Engineer: The feature that stands out on this target, a bacterial DUF4186 domain-containing protein, is a phenylalanine in the binding site with an aspartate on one side and an arginine on the other. The binder is a 63-residue minibinder.

Target sequence: MLAHEEWLKIDLFTRIERSDFRMRFVPREADKQYVREKGLSVVQKHAEDFVKKRLAPAHPKNDGKQTPMRGAPKGHPVFLAQHATATCCRGCLEKWHGIPQGRELTEEEQKYVVDVLMKWIKRWQ

Starting binder sequence: GSSIVEKAISLISRLLEKAGDEELAEYYLQLFADAEDEEEQAEALSALEAVMDEYFEGDGFWQ

This is the structural model for those sequences.
Amino acid sequence: MLAHEEWLKIDLFTRIERSDFRMRFVPREADKQYVREKGLSVVQKHAEDFVKKRLAPAHPKNDGKQTPMRGAPKGHPVFLAQHATATCCRGCLEKWHGIPQGRELTEEEQKYVVDVLMKWIKRWQ
Amino acid sequence: GSSIVEKAISLISRLLEKAGDEELAEYYLQLFADAEDEEEQAEALSALEAVMDEYFEGDGFWQ
């Protein structure tokens, strides 16, 4: 049994691939088409905005309440990526990424989350 | 009291009844089946609740 701190040192995407729950968050054709139509630059700007406004506050109002996209009018590929990479809420950020709850995310932490999201999205391009 | 799983089943049933989207309902059933603990179940429930809000003009009163 790995100690949690040792588990955190394992590559994130290796840890994701070992989780049946995280692997359930997969893109559908509509997600892929959205990214193709908008382009990665626009999607990254969306991710930056969502992370800054919805995740970064010390106590986010609707922490973890994102639509994973399918069949929902307001779904977004970034929300799907957040669930897939465990960047969907402050609790997940602490457990999976070692980023403490209870304070605002730093600019560097926000950039890290955006980079993780975009890395995940790029894998299905 | 209701468990997270019982609430999830109720919401999925309403999604099927009101939206008729069998693929989306199956997606959430599989998501809950793959959850390993209550934290993952709560995450799945939060995602489902966001979908329900969009389908039912809901503001979360059904939560």

How does the binder meet that phenylalanine?

Analyst: It is the target's Phe21, between Asp20 and Arg22. Binder residues Leu31, Ala35, Glu40, Glu43 and Ala44 all touch it. Around that center, charges pair up: binder Glu23 with target Arg28, Asp34 with Arg24, Glu43 with Arg22, and Asp37 and Glu39 with Lys95. Nobody has measured binding here; the structures and the effects of mutations all come from a structure prediction model.

Engineer: With the start as the working design, take the triple mutant Glu23His, Ala35Arg, Glu40Pro, in helix 2, the following loop and helix 3.

Analyst: It is much less likely to bind, by the model, and the working design stays. No trustworthy placement emerges, so the new contacts can't be read. Before, Glu23 paired with target Arg28, while Ala35 and Glu40 lay against Phe21. Losing the negative charge opposite Arg28 may contribute, but the three changes can't be separated.

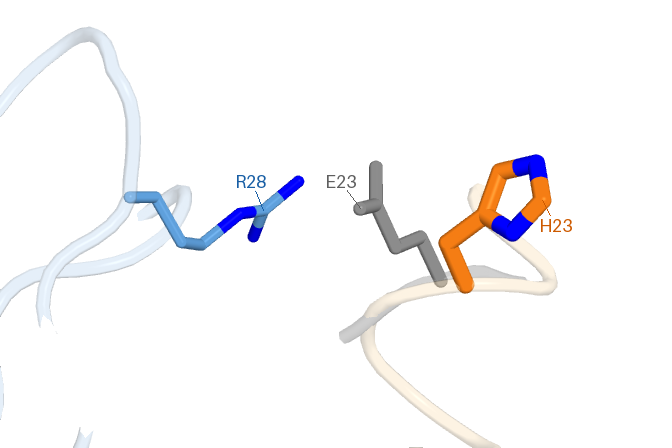
Close-up of Glu23His, laid onto the earlier design's pose, with the old side chain gray, the new one orange and the target's Arg28 blue. Only one of the repeated predictions is pictured each time, with dashes for its possible hydrogen bonds; only those that persist from model to model count as bonds in the text.

Engineer: Next, Tyr27Lys in helix 2 with Glu43Arg and Ala50Glu in helix 3.

Analyst: This mutant is predicted to impair binding severely, so it is dropped. Again the model commits to no pose. Glu43 had been a hub, pairing with target Arg22, hydrogen-bonding to His83 and touching Phe21 and Cys88. Arginine there would probably repel Arg22. Tyr27 had only loose contacts, and Ala50 sat against Thr67; their shares remain unknown.

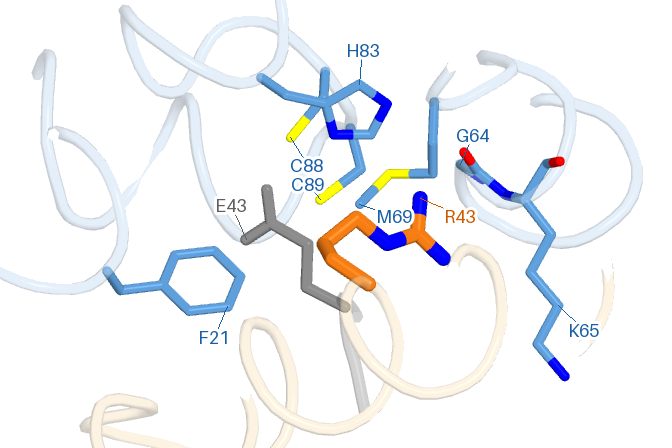
Close-up of Glu43Arg, with the target's Phe21, Gly64, Lys65, Met69, His83, Cys88 and Cys89.

Engineer: What about a single mutation in the C-terminal loop, Trp62Tyr?

Analyst: It is expected to be a weaker binder, and the working design is unchanged. Neither the tryptophan nor the tyrosine holds a steady contact with the target, so the contacts don't explain the drop.

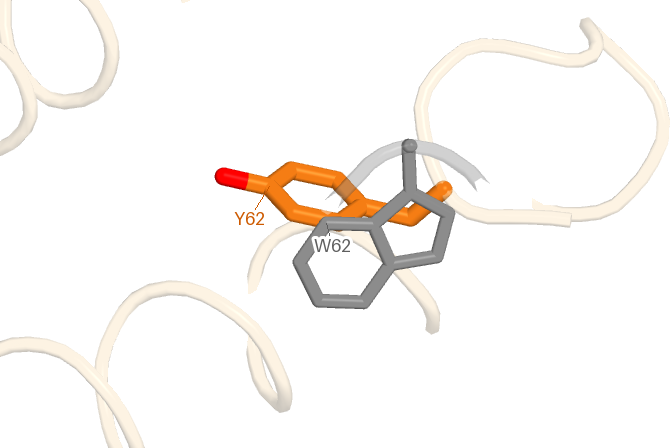
Close-up of Trp62Tyr, where no target residue is close enough to be drawn.

Engineer: Now three in helix 3: Ser46Ile, Ala47Ser and Glu54Leu.

Analyst: The prediction is a much weaker binder, with no dependable pose, and the mutant is set aside. In the working design, Glu54 hydrogen-bonds to the backbone of target Lys74, Ala47 rests on Pro68, and Ser46 only grazes Gly64 and Lys65. Leucine's side chain can't make that hydrogen bond, a plausible part of the loss.

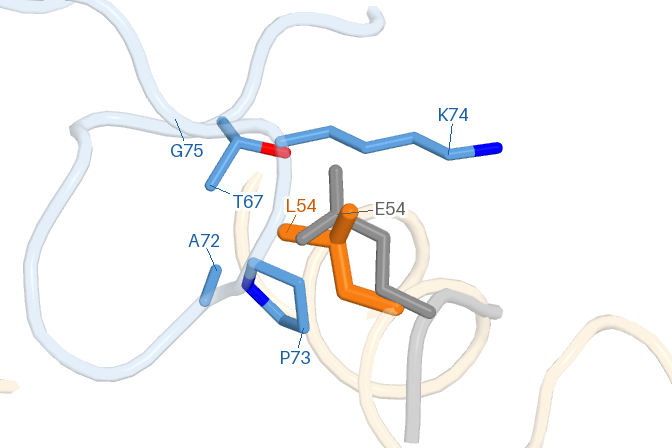
Close-up of Glu54Leu, laid onto the earlier design's pose, with the target's Thr67, Ala72, Pro73, Lys74 and Gly75.

Engineer: And Glu23Phe in helix 2, with Glu39His and Ala44Val in helix 3?

Analyst: Less likely to bind, by the model, so the start still leads. Phe23 loses the salt bridge to target Arg28 and finds no steady partner. His39 gives up its salt bridge with Lys95 and lies against Gly91 and Cys92 instead. Val44 keeps Phe21, while binder Ser46 and Ala47 gain contacts with Lys65 and Met69. Two lost charge pairs probably outweigh those gains.

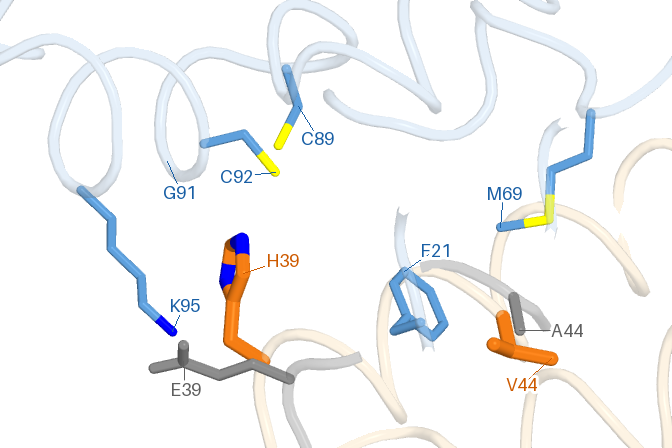
Close-up of Glu39His and Ala44Val, with the target's Phe21, Met69, Cys89, Gly91, Cys92 and Lys95.

Engineer: Try Gln30Tyr in helix 2 with Glu40Trp and Glu54Asn in helix 3.

Analyst: Binding is predicted to weaken drastically, and nothing carries forward. The model can't place this mutant reliably. Gln30 had hydrogen-bonded to target Arg24, Glu40 had touched Phe21, and Glu54 had held the backbone of Lys74. Asparagine is polar too, but shorter, so it may not reach as Glu54 did; the other two mutations could matter as much.

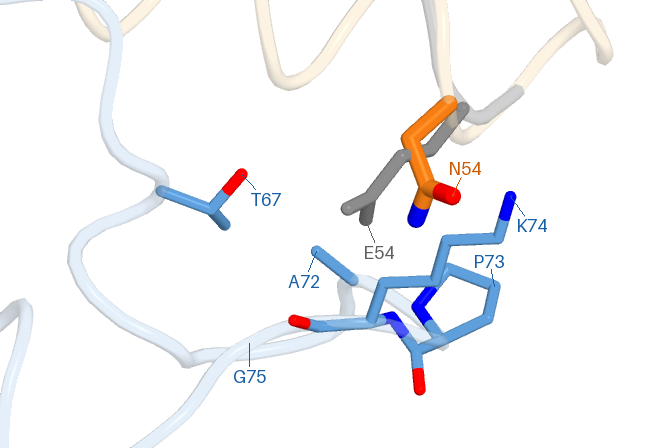
Close-up of Glu54Asn, laid onto the earlier design's pose, with the target's Thr67, Ala72, Pro73, Lys74 and Gly75.

Engineer: Then Tyr27Phe and Asp34Ala in helix 2, plus Ser46Arg in helix 3.

Analyst: This mutant is predicted to improve binding and becomes the working design. Phe27 now settles against target Phe25 and Met69, where Tyr27 made only loose contacts. Ala34 gives up a salt bridge with Arg24 but still touches Arg24 and Asp20, and it no longer sets a negative charge beside Asp20. Arg46 makes only glancing contacts. Relief of that repulsion may help, though the trio can't be split.

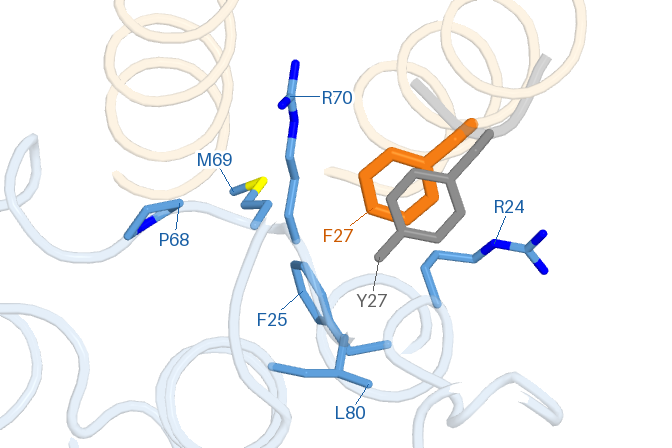
Close-up of Tyr27Phe, with the target's Arg24, Phe25, Pro68, Met69, Arg70 and Leu80.

Engineer: On that new background, Glu49Lys in helix 3?

Analyst: It is predicted to weaken binding, so Glu49 stays. The glutamate pairs with target Lys65; the lysine has no steady contact. Two positive charges would tend to repel, which fits the loss, and here one mutation carries the whole effect.

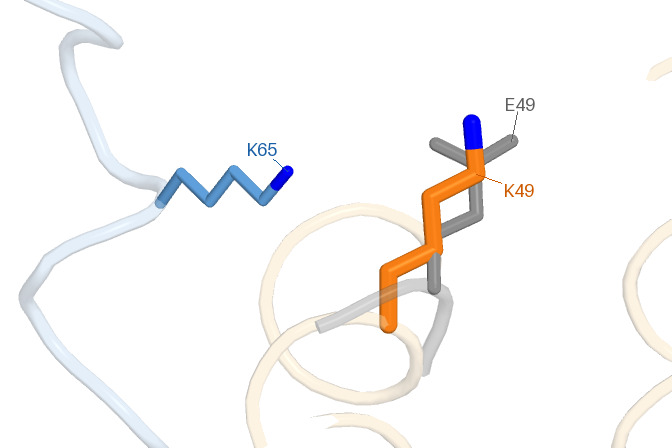
Close-up of Glu49Lys, with the target's Lys65.

Engineer: Tyr55Thr, near the end of helix 3?

Analyst: A weaker binder is expected, and the tyrosine is kept. Neither residue touches the target steadily in these models, and binder Glu23 even gains a salt bridge with Arg70. The contacts leave this result unexplained.

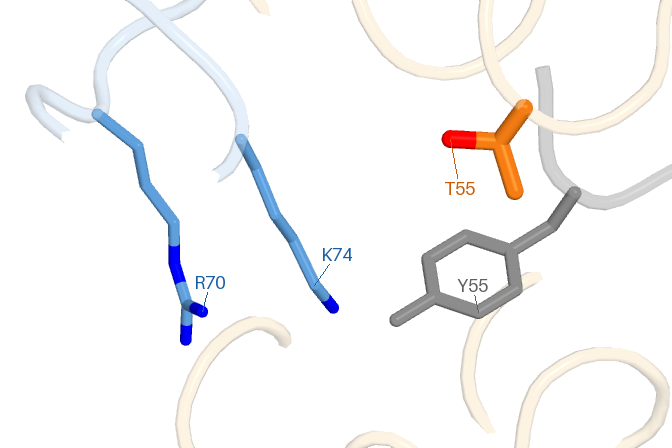
Close-up of Tyr55Thr, with the target's Arg70 and Lys74.

Engineer: Ala47Asn, also in helix 3?

Analyst: Predicted binding is about the same, so the working design isn't replaced. Ala47 sits against target Met69; Asn47 instead touches His83 and hydrogen-bonds to it. One modest contact seems to have been traded for another.

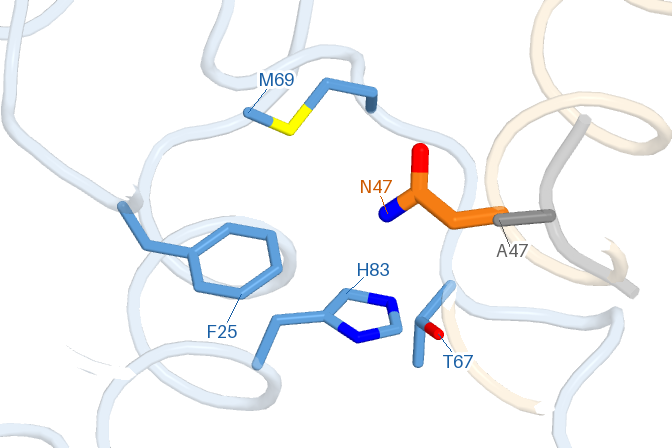
Close-up of Ala47Asn, with the target's Phe25, Thr67, Met69 and His83.

Engineer: Leu31Val in helix 2, close to the central phenylalanine?

Analyst: Essentially no change, by the model, and leucine remains. Both side chains touch target Phe21, Arg24, Phe25 and Met69, and binder Glu43 adds a contact with Met69. Valine is smaller but still greasy, which likely suffices here.

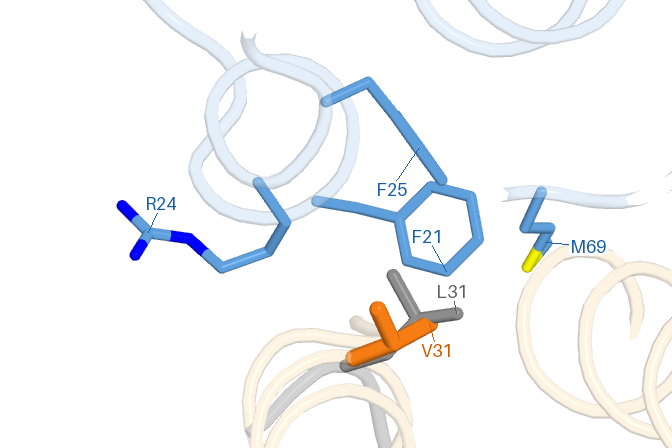
Close-up of Leu31Val, with the target's Phe21, Arg24, Phe25 and Met69.

Engineer: Glu40Ile, at the start of helix 3?

Analyst: This single mutation is predicted to impair binding severely, and it is rejected. Glu40 lies against target Phe21; with isoleucine, the model no longer offers a confident placement. A greasy residue beside an aromatic ring sounds reasonable, so the listed contact doesn't explain the collapse.

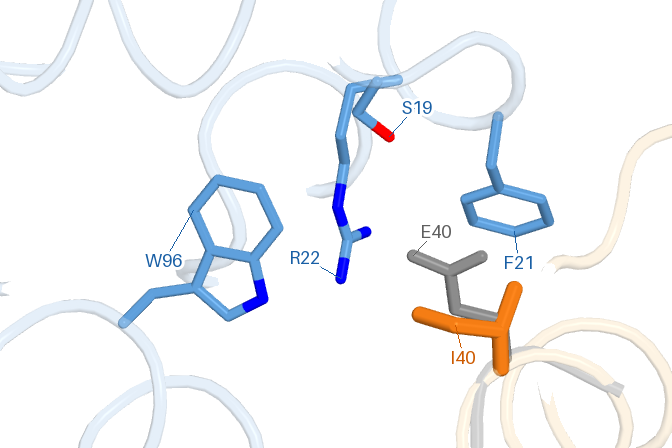
Close-up of Glu40Ile, with the target's Ser19, Phe21, Arg22 and Trp96.

Engineer: Leu24Arg in helix 2, together with Glu40Leu and Glu43Pro in helix 3?

Analyst: Far less likely to bind, by the model, and the working design holds. The pose is lost once more. Leu24 had merely brushed target Arg70, but Glu40 touched Phe21 and Glu43 was still the hub at Arg22 and His83. Proline can't replace Glu43's charge, a likely contributor among three.

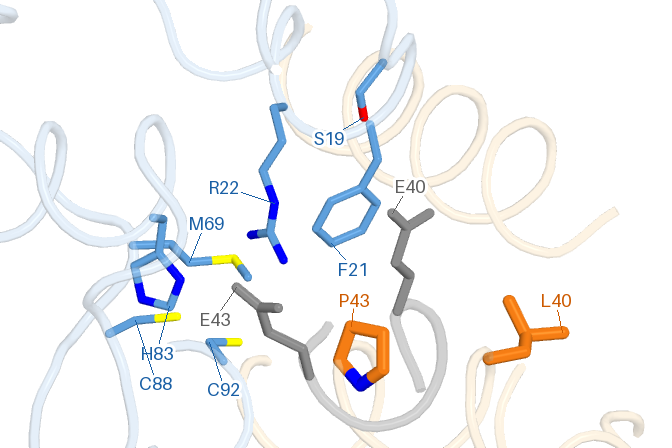
Close-up of Glu43Pro and Glu40Leu, laid onto the earlier design's pose, with the target's Ser19, Phe21, Arg22, Met69, His83, Cys88 and Cys92.

Engineer: Return to Trp62Tyr, this time on the current working design.

Analyst: Here it is predicted to strengthen binding, and it becomes the new working design. Trp62 had no steady contact; Tyr62 lies against target His46 and Phe50, hydrogen-bonds to Asp49, and uses its own backbone to hydrogen-bond to Arg70. Binder Leu24, Arg46 and Ala47 also gain Ala72, Gly64 and Pro68. Tyrosine's mix of aromatic ring and polar hydroxyl suits such neighbors. The same mutation fared worse on the start, so its value depends on the background.

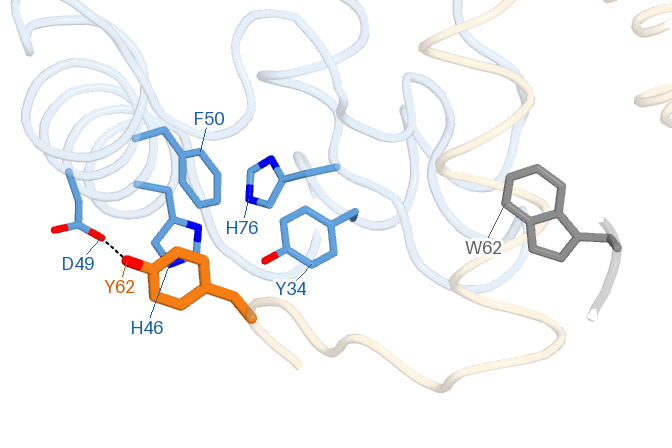
Close-up of Trp62Tyr, the old binder laid onto the new pose, with the target's Tyr34, His46, Asp49, Phe50 and His76.

Engineer: Ala34Val in helix 2?

Analyst: Predicted to weaken binding, so alanine stays. Ala34 touches target Asp20 and Arg24; Val34 keeps Asp20 but swaps Arg24 for Phe21. The extra bulk may fit less well there.

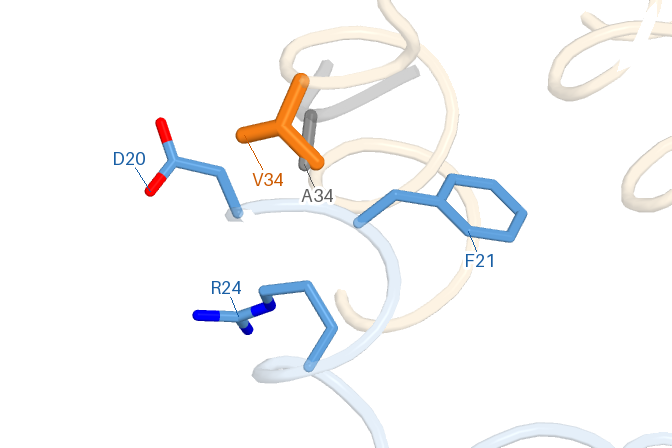
Close-up of Ala34Val, with the target's Asp20, Phe21 and Arg24.

Engineer: Gln30Glu and Leu31Val in helix 2, with Glu54Met in helix 3?

Analyst: A much weaker binder is expected, and the mutant is discarded. The binder shifts its pose. Glu30 barely reaches target Arg24, and Met54 keeps Lys74 but loses hydrogen bonds to Thr67 and to the backbone of Lys74 and Gly75. Binder Ala44 also leaves Phe21. Methionine's side chain is a poor substitute for those polar links, though the blame is shared.

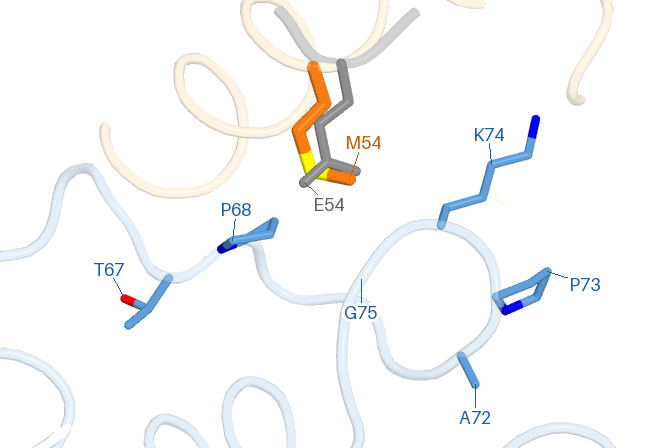
Close-up of Glu54Met from the mutant with Gln30Glu and Leu31Val, with the target's Thr67, Pro68, Ala72, Pro73, Lys74 and Gly75.

Engineer: And Gln30Glu with Arg46Asn and Glu54Met?

Analyst: It is also less likely to bind, by the model, so the working design stands. Glu30 now forms a salt bridge with target Arg24, Asn46 moves from Gly64 to Lys65, and Glu49 pairs with Lys65. Yet Met54 again lacks Glu54's hydrogen bonds, and binder Asp53 loses its salt bridge with Lys65. The lost polar links may outweigh the new ones.

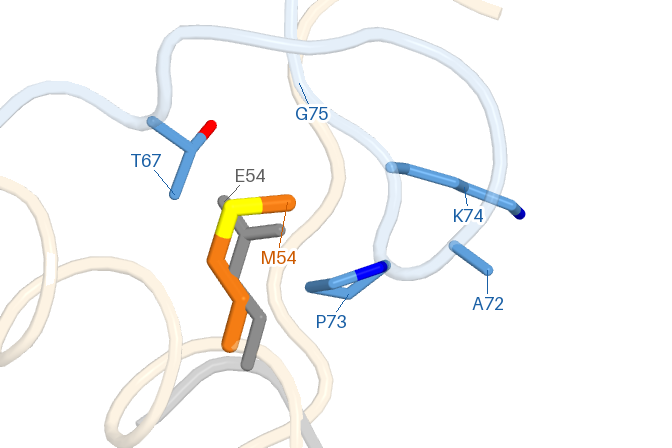
Close-up of Glu54Met from the mutant with Gln30Glu and Arg46Asn, with the target's Thr67, Ala72, Pro73, Lys74 and Gly75.

Engineer: So which design finishes best?

Analyst: The one carrying Tyr27Phe, Asp34Ala, Ser46Arg and Trp62Tyr, predicted to bind far better than the start.

Final binder sequence: GSSIVEKAISLISRLLEKAGDEELAEFYLQLFAAAEDEEEQAEALRALEAVMDEYFEGDGFYQ

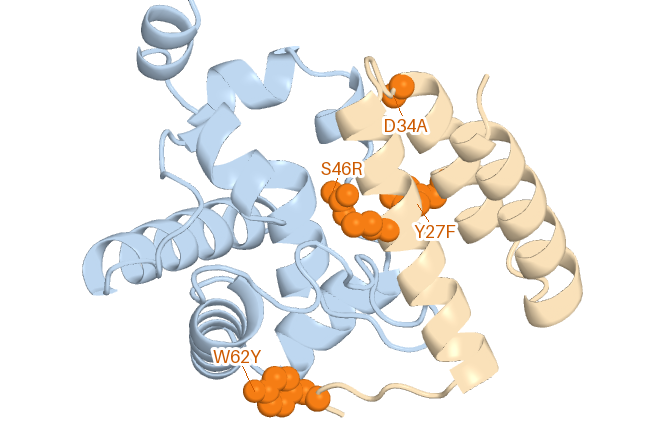
The whole final complex, with the target pale blue, the binder pale orange, and the side chains that differ from the start shown as orange spheres.

Engineer: What does this target want from a binder?

Analyst: The predictions favor a compact, greasy patch around target Phe21 and Phe25: leucine or valine at binder position 31, phenylalanine at 27, and small alanine at 34, where valine does worse. The gains at 27 and 34 arrived together with Arg46, so their separate worth is unsettled.

Around that patch, keep acids facing the target's basic residues. Glu49 has the clearest support, since lysine alone weakens predicted binding. Glu23, Glu39 and Glu43 fit the same pattern, but their replacements were tested only in groups. Keep Glu40 too: isoleucine alone is ruinous, for reasons the contacts don't show. Glu54 appears valuable for its hydrogen bonds near Lys74; every mutant replacing it does worse, always alongside other mutations.

Position 47 tolerates alanine or asparagine. Tyr55 is better kept than changed to threonine. Tyr62 suits the pocket by His46, Asp49 and Phe50, but only in the improved background. Above all, avoid putting positive charge opposite the target's arginines and lysines, or trading Glu40 for a greasy side chain.